The target, a restriction endonuclease from Candidatus Tokpelaia sp. (possibly one domain of it): MPAALDIAHNNILPWCASAGFAFGLSCFFTKRRKMAKIPDLTIMKSNHGKSFAFPDIIETIYDRKVIKFSNPSLLLQLKSAANNTISIINSLPGWTGRVNEFGNYVEIKFAEECLKLGLKYTSPKTTKGGIRATGYPDGFIDDAYPCYVEIKTYADGSENSSFRSFYFSPSASPKITQDASHLLVGFATTKTARLVSGKAHFTDMFLKQVKLKLEFQQNNKHIYNPAQLLQGQL

The starting binder, a nanobody, numbered sequentially along its chain: EVQLVESGGGLVQPGGSLRLSCTASGMTGSILGMGWYRQAPGNQRELAATILSDGDAYYADSVKGRFTISRDKNTVYLQMNSLKPEDTAVYYCHLFLLLGGRVLELYWGQGTQVTVSS

A model of the two together, with the target as the first chain:
Amino acid sequence: MPAALDIAHNNILPWCASAGFAFGLSCFFTKRRKMAKIPDLTIMKSNHGKSFAFPDIIETIYDRKVIKFSNPSLLLQLKSAANNTISIINSLPGWTGRVNEFGNYVEIKFAEECLKLGLKYTSPKTTKGGIRATGYPDGFIDDAYPCYVEIKTYADGSENSSFRSFYFSPSASPKITQDASHLLVGFATTKTARLVSGKAHFTDMFLKQVKLKLEFQQNNKHIYNPAQLLQGQL
Amino acid sequence: EVQLVESGGGLVQPGGSLRLSCTASGMTGSILGMGWYRQAPGNQRELAATILSDGDAYYADSVKGRFTISRDKNTVYLQMNSLKPEDTAVYYCHLFLLLGGRVLELYWGQGTQVTVSS
């Protein structure tokens, strides 16, 4: 990105330096760290809707390689864990929680079935060593063949739909901290919060196209606070 | 801070018995499972036995019928009977936790040597 895009919208300006001798540096640093530049938004806009291969995204953003999955023994174990997950969930009393929480329940049962098979399925650590439940990926197989695992539930029959099913938001403290294989395990769901027998789909995450969609968001404490408006309240 | 305190290993003759124990402390979440993996020299660490929070126990085929796992609160026990030279390994206690925010973590003990020889 060209350095010239910085100049016109940087507000670290001579005003702070010329306004007062006692506080110029503090004003300088505070203002610069809080503001994004308009040319950065233009560059972001030009990339909205473009697609990139998943391995290229991971290597570019996190400097980590996505390794082609090539461990047939591990795959058979993961398929057994997935089939056992379907059996266990379908043998229990029906799910009574919120629909959006069913996927979390499926992941917990999958992790338990992995443990029964001796697989070390855990939540991945971030680059800072912490653990975060949200974001990509959900899990990590911590052994000689490192593998990130994403668990998804999808409505049976929607395999070919254009409905958005996979997305991730890059983080300053990402959960991708090493070169590894990346698998997605998709469980087909029924309308009654069960899993369809024999329908655990395994994807090696060598996706040709992952679409970039930019989102801006803000919470209520900013939207409804007059102090957060650039002009007066109505 | 999660801590696992292991005990009960040692040297025993073939056909003998040992009892391992492991006590977990310092957790802030729910125990999903506790048990042991084992690692013989030059081998990968493998499951020996585990017990889930619902009380269900699972065993490697090589130890079924000889090993019995049980849990009392935060302490898990492995009764190992009819020991064979093939059972010689370092036995690592494991603790599988569900932390707040749906975080899944696996913790390991420092390992307890079990040696079965004449």

The site comprised a helical stretch of the target from Asn104 to Lys116, the loop after it, and nearby residues including Ile131 and Ala133. The binder's CDR3 laid Phe96 and Leu98 against the helix and paired its backbone with target Ser123. CDR2 met target Lys116, while the framework covered target Gly118 and Lys120. All structures and effects here came from comparing computed predictions, not from measurement. Each mutant was judged against the template, the best design up to that point.

## Phe96Arg

With Phe96Arg, the predicted association with the target deteriorated sharply. The phenylalanine had rested on target Ala111 and Leu115, and the mutant could not be placed reliably. A charged group was probably a poor match for this nonpolar face of the helix.

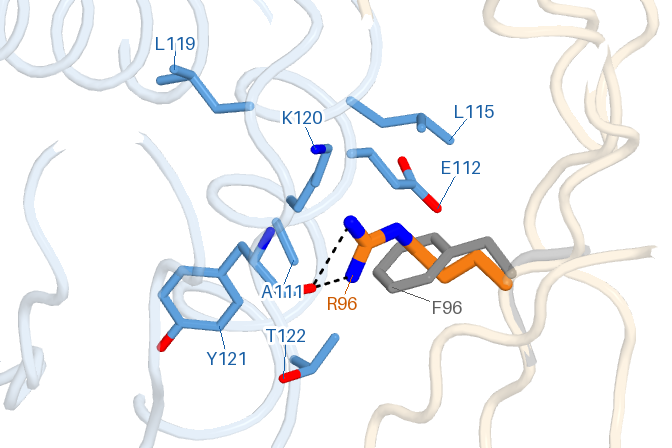
Phe96Arg, with the old side chain gray, the new one orange, and target residues including Ala111 and Leu115 blue. These views use one predicted model apiece and draw its polar contacts as dashes; the discussion ignores those that don't recur across predictions.

## Leu98Val

With Leu98Val, the complex was predicted to form about as readily. The shorter valine hardly reached target Ile108, but binder Leu32 picked up that contact, which may have compensated. The template kept its leucine.

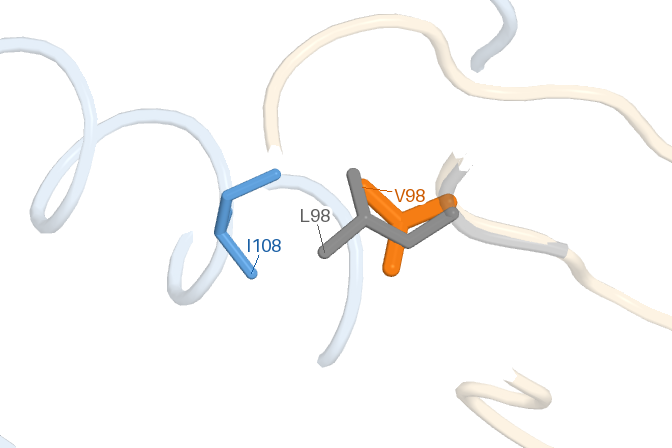
Leu98Val beside target Ile108.

## Leu106Asn

The modelled interaction between the target and the Leu106Asn mutant benefited. Leucine had lain against target Lys120, whereas asparagine hydrogen-bonded to the backbone of target Tyr121, suggesting that this edge of the loop suited a polar partner. Nearby contacts shifted too: binder Leu52 reached target Leu115, and binder Arg102 lost its hydrogen bond to target Asn104. This mutant became the template.

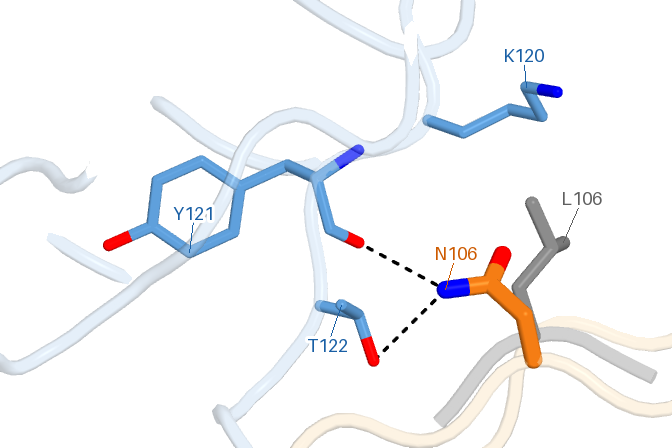
Leu106Asn with target Lys120, Tyr121 and Thr122.

## Phe96Trp + Gly101Ser + Val103Met

With Phe96Trp + Gly101Ser + Val103Met, the computed association fell away badly, leaving no dependable binding mode. In the template, the Gly101 backbone hydrogen-bonded to target Asn104, and Val103 sat on target Ile131 and Ala133. Every replacement added bulk, so crowding of CDR3 was plausible, but no single mutation could be blamed.

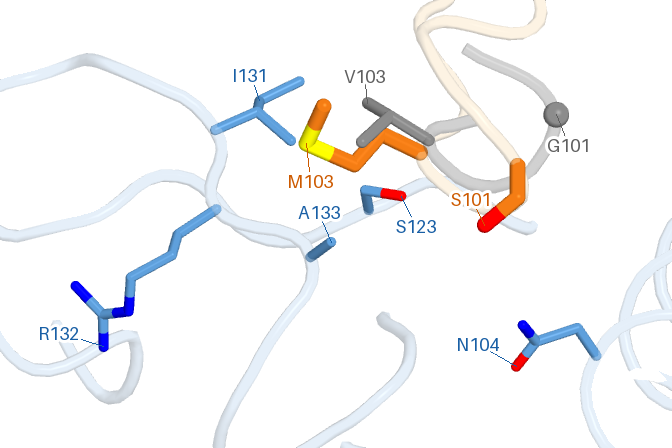
Val103Met and Gly101Ser near target Asn104, Ile131 and Ala133.

## Gly101Ala + Leu104Thr + Glu105Asp

After Gly101Ala + Leu104Thr + Glu105Asp, the complex was expected to form far less readily. Binder Leu104 had touched target Ala111 and Tyr121 while its backbone bonded to Thr122 and Ser123, and binder Glu105 had leaned on target Ile131. No convincing pose remained. Shorter side chains at 104 and 105, or lost glycine flexibility, may have unsettled this segment.

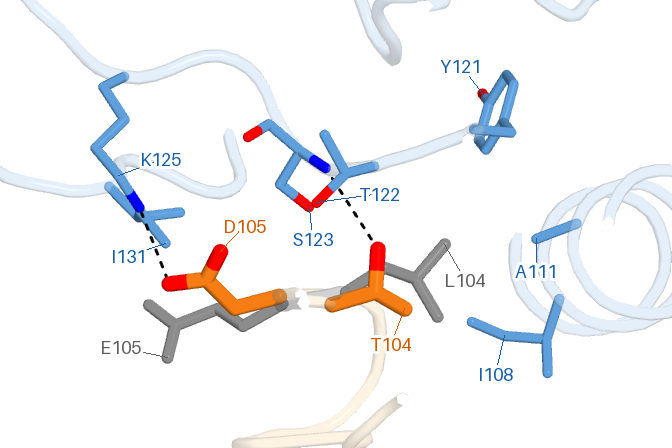
Leu104Thr and Glu105Asp with target Ala111, Tyr121, Ser123 and Ile131.

## Arg102Thr

The predicted interaction with the Arg102Thr mutant was essentially unaffected. Threonine stayed against target Asn104, exchanged target Ala133 for Ile108, and made a backbone hydrogen bond to target Ser123, while binder Gly101 lost its bond to Asn104. Gains and losses apparently cancelled, and the mutation was not kept.

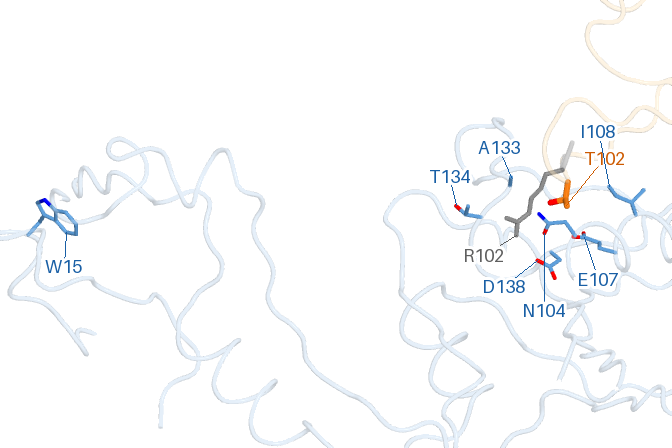
Arg102Thr among target Asn104, Ile108 and Ala133.

## Tyr58Met + Phe96Tyr + Leu98Glu

With Tyr58Met + Phe96Tyr + Leu98Glu, the modelled association became much poorer, and the binder's position was uncertain. The mutations removed the hydroxyl available to target Lys116 and brought polar groups to the nonpolar patch of target Ile108, Ala111 and Leu115. Any of these could have contributed.

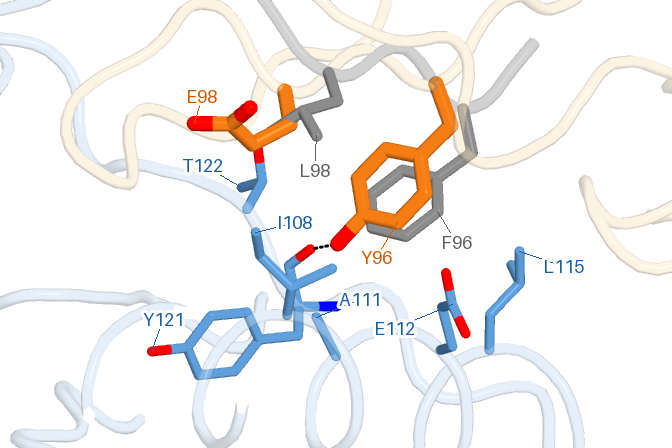
Phe96Tyr and Leu98Glu with target Ile108, Ala111 and Leu115.

## Arg102Lys

With Arg102Lys, the complex was computed to form about as readily as before. Lysine kept the positive charge and the same contacts with target Asn104 and Ala133, although the backbone bond from binder Gly101 disappeared. The template stayed as it was.

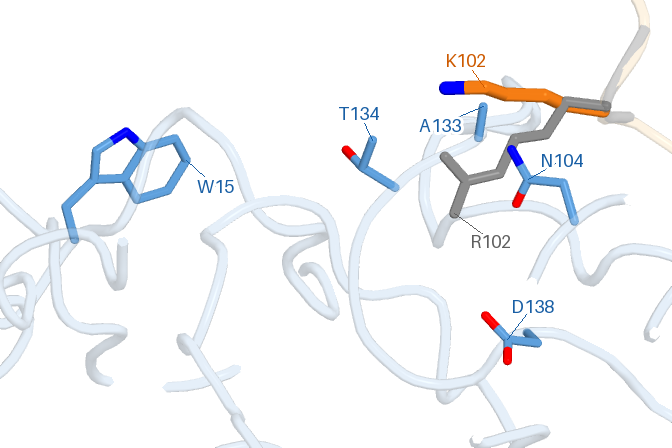
Arg102Lys near target Asn104, Ala133 and Asp138.

## Tyr58Trp

The predicted interaction between the target and the Tyr58Trp mutant suffered. Tryptophan still lay along target Lys116 but did not hydrogen-bond to it as tyrosine had. Binder Asp56 formed a salt bridge with that lysine, apparently without making up the difference.

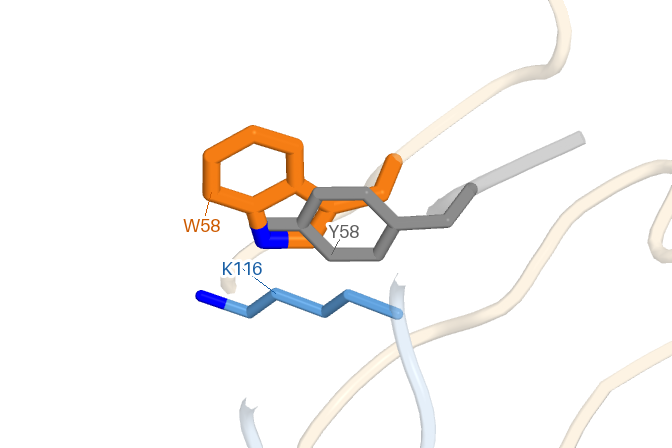
Tyr58Trp beside target Lys116.

## Tyr58Asp

With Tyr58Asp, the predicted association deteriorated severely, and no trustworthy pose emerged. An acid might look a natural partner for target Lys116, but aspartate probably lacked both the reach of tyrosine and a broad face to cover the lysine's aliphatic stem.

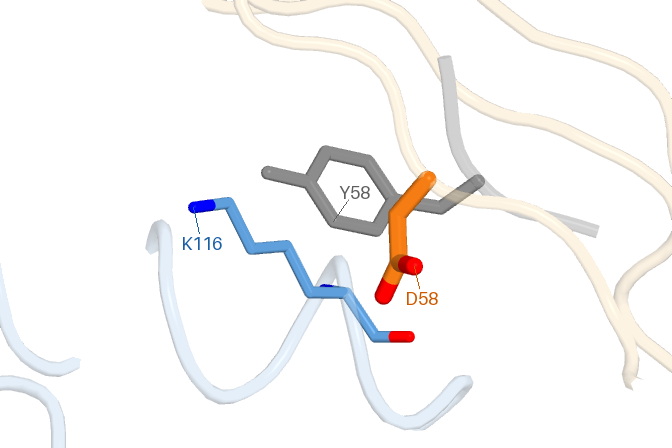
Tyr58Asp beside target Lys116.

## Leu98Ile

After Leu98Ile, the complex was expected to form less readily. Isoleucine still touched target Ile108, but binder Tyr37 lost contact with target Lys120, and binder Gly101 lost its bond to target Asn104. Since valine had been tolerated, beta branching alone was no explanation, and the local contacts left the cause unclear.

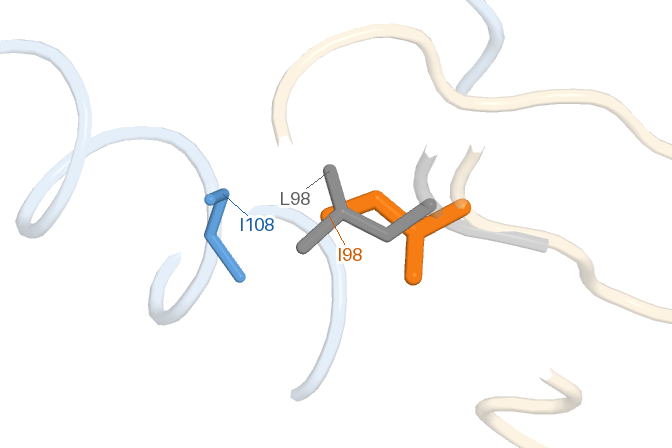
Leu98Ile beside target Ile108.

## Thr50Arg + Tyr58Trp + Arg102Asp

The modelled interaction with the Thr50Arg + Tyr58Trp + Arg102Asp mutant suffered heavily, with no reliable placement. Tyr58Trp had already been unfavorable alone. In addition, a long cation replaced a threonine that only grazed target Leu115, and an acid arrived near target Asp138, where repulsion was possible. Their shares could not be separated.

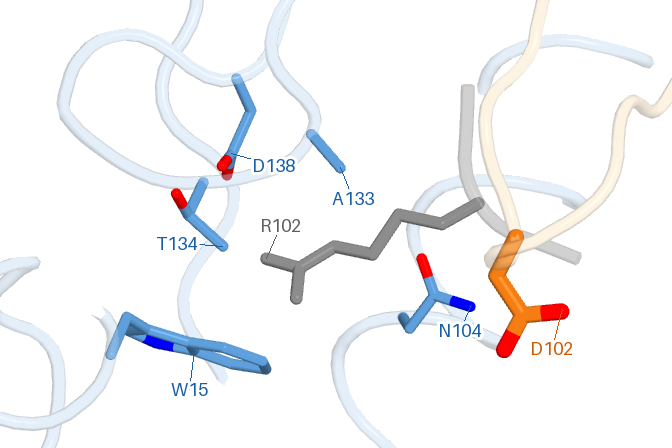
Arg102Asp laid onto the earlier design's pose, with target Asn104, Ala133 and Asp138.

## Ile31Leu + Arg102Lys + Leu104Met

With Ile31Leu + Arg102Lys + Leu104Met, the predicted association improved. Binder Met104 preserved leucine's packing and backbone bonds while extending to target Glu107 and Ile108. Binder Lys102 now formed salt bridges with target Glu107 and Asp138, and residue 31 had no consistent contact before or after. Binder Leu32 also reached target Glu112, and binder Phe96 reached target Tyr121.

Arg102Lys alone had been neutral, so the gain seemed to need at least one of its companions. Perhaps the flexible methionine let CDR3 settle where lysine could reach the acids. All three mutations entered the template.

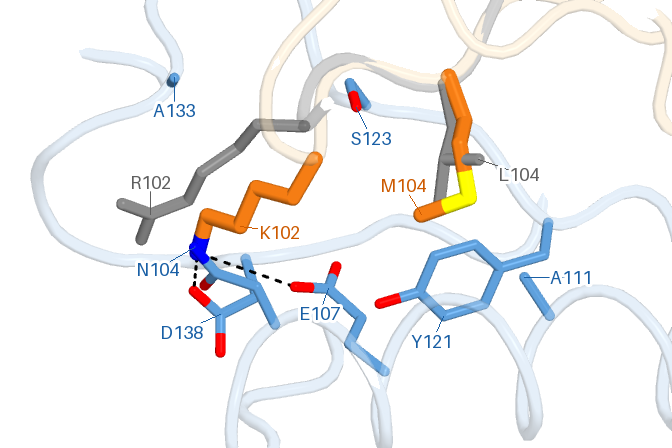
Leu104Met and Arg102Lys with target Glu107, Ala111, Tyr121 and Asp138.

## Tyr58Asn + Leu98Ile + Glu105Val

After Tyr58Asn + Leu98Ile + Glu105Val, the complex was predicted to form less readily. Asparagine touched target Lys116 without hydrogen-bonding, and binder Asp56 again paired with that lysine. Valine stayed on target Ile131 but gave up the template glutamate's salt bridge to target Lys125. Isoleucine remained on target Ile108, while binder Leu32 left target Glu112. The lost polar bonds may have mattered, though Leu98Ile had also been unfavorable alone.

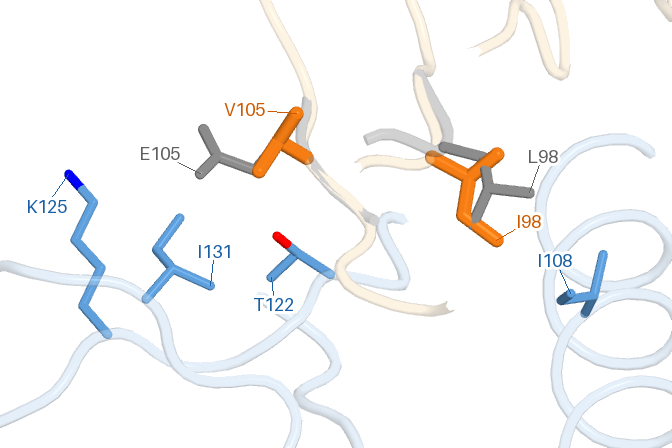
Glu105Val and Leu98Ile with target Ile108, Lys125 and Ile131.

## Leu52Met

The computed interaction between the target and the Leu52Met mutant benefited. In CDR2, methionine kept leucine's contacts with target Leu115 and Lys116 and added Glu112, a turn back along the helix. Binder Tyr37 also gained contact with Leu115. The longer, unbranched chain probably covered the helix more fully, and the mutation was kept.

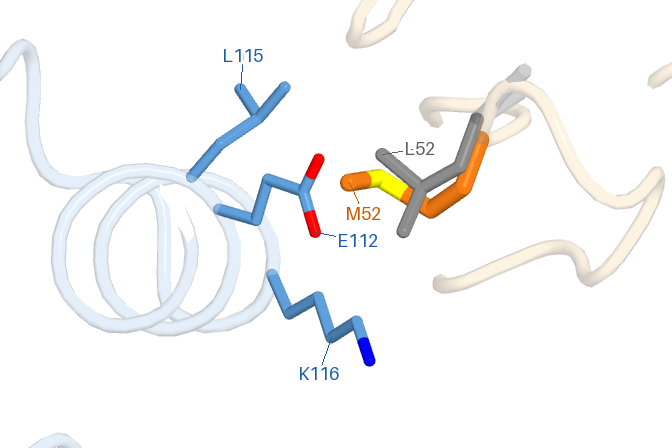
Leu52Met with target Glu112, Leu115 and Lys116.

## The resulting design

The best design carried Ile31Leu + Leu52Met + Arg102Lys + Leu104Met + Leu106Asn. It was predicted to bind far better than the starting nanobody, with a confidently modelled interface.

Its sequence: EVQLVESGGGLVQPGGSLRLSCTASGMTGSLLGMGWYRQAPGNQRELAATIMSDGDAYYADSVKGRFTISRDKNTVYLQMNSLKPEDTAVYYCHLFLLLGGKVMENYWGQGTQVTVSS

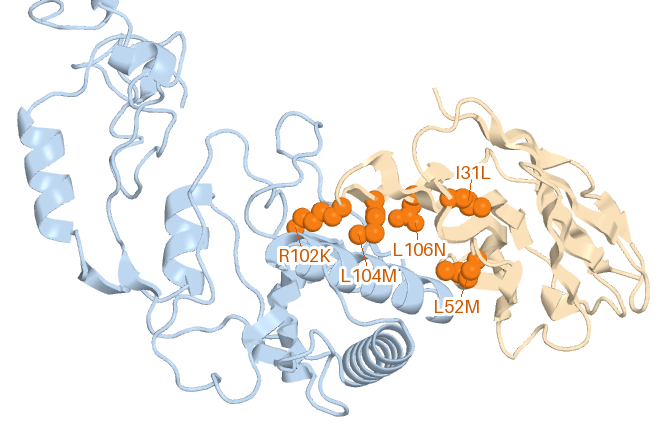
The whole final complex, with the target pale blue, the binder pale orange, and side chains that differ from the start as orange spheres.

The predictions favored nonpolar cover for the target helix around Ile108, Ala111 and Leu115, supplied by binder Phe96, Leu98 and flexible methionines at 52 and 104. Along the target loop, they favored keeping the backbone of binder residue 104 paired with Ser123 and placing asparagine at 106 to bond with the Tyr121 backbone. Around this core, binder Tyr58 gave target Lys116 both a ring and a hydrogen bond, binder Glu105 met target Lys125, and binder Lys102 met target Glu107 and Asp138, although position 102 had also tolerated threonine.

They disfavored arginine at binder position 96, isoleucine at 98, and tryptophan or aspartate at 58. Every combination that replaced Phe96 or Gly101 also fared badly, which argued for caution at both without establishing the cause.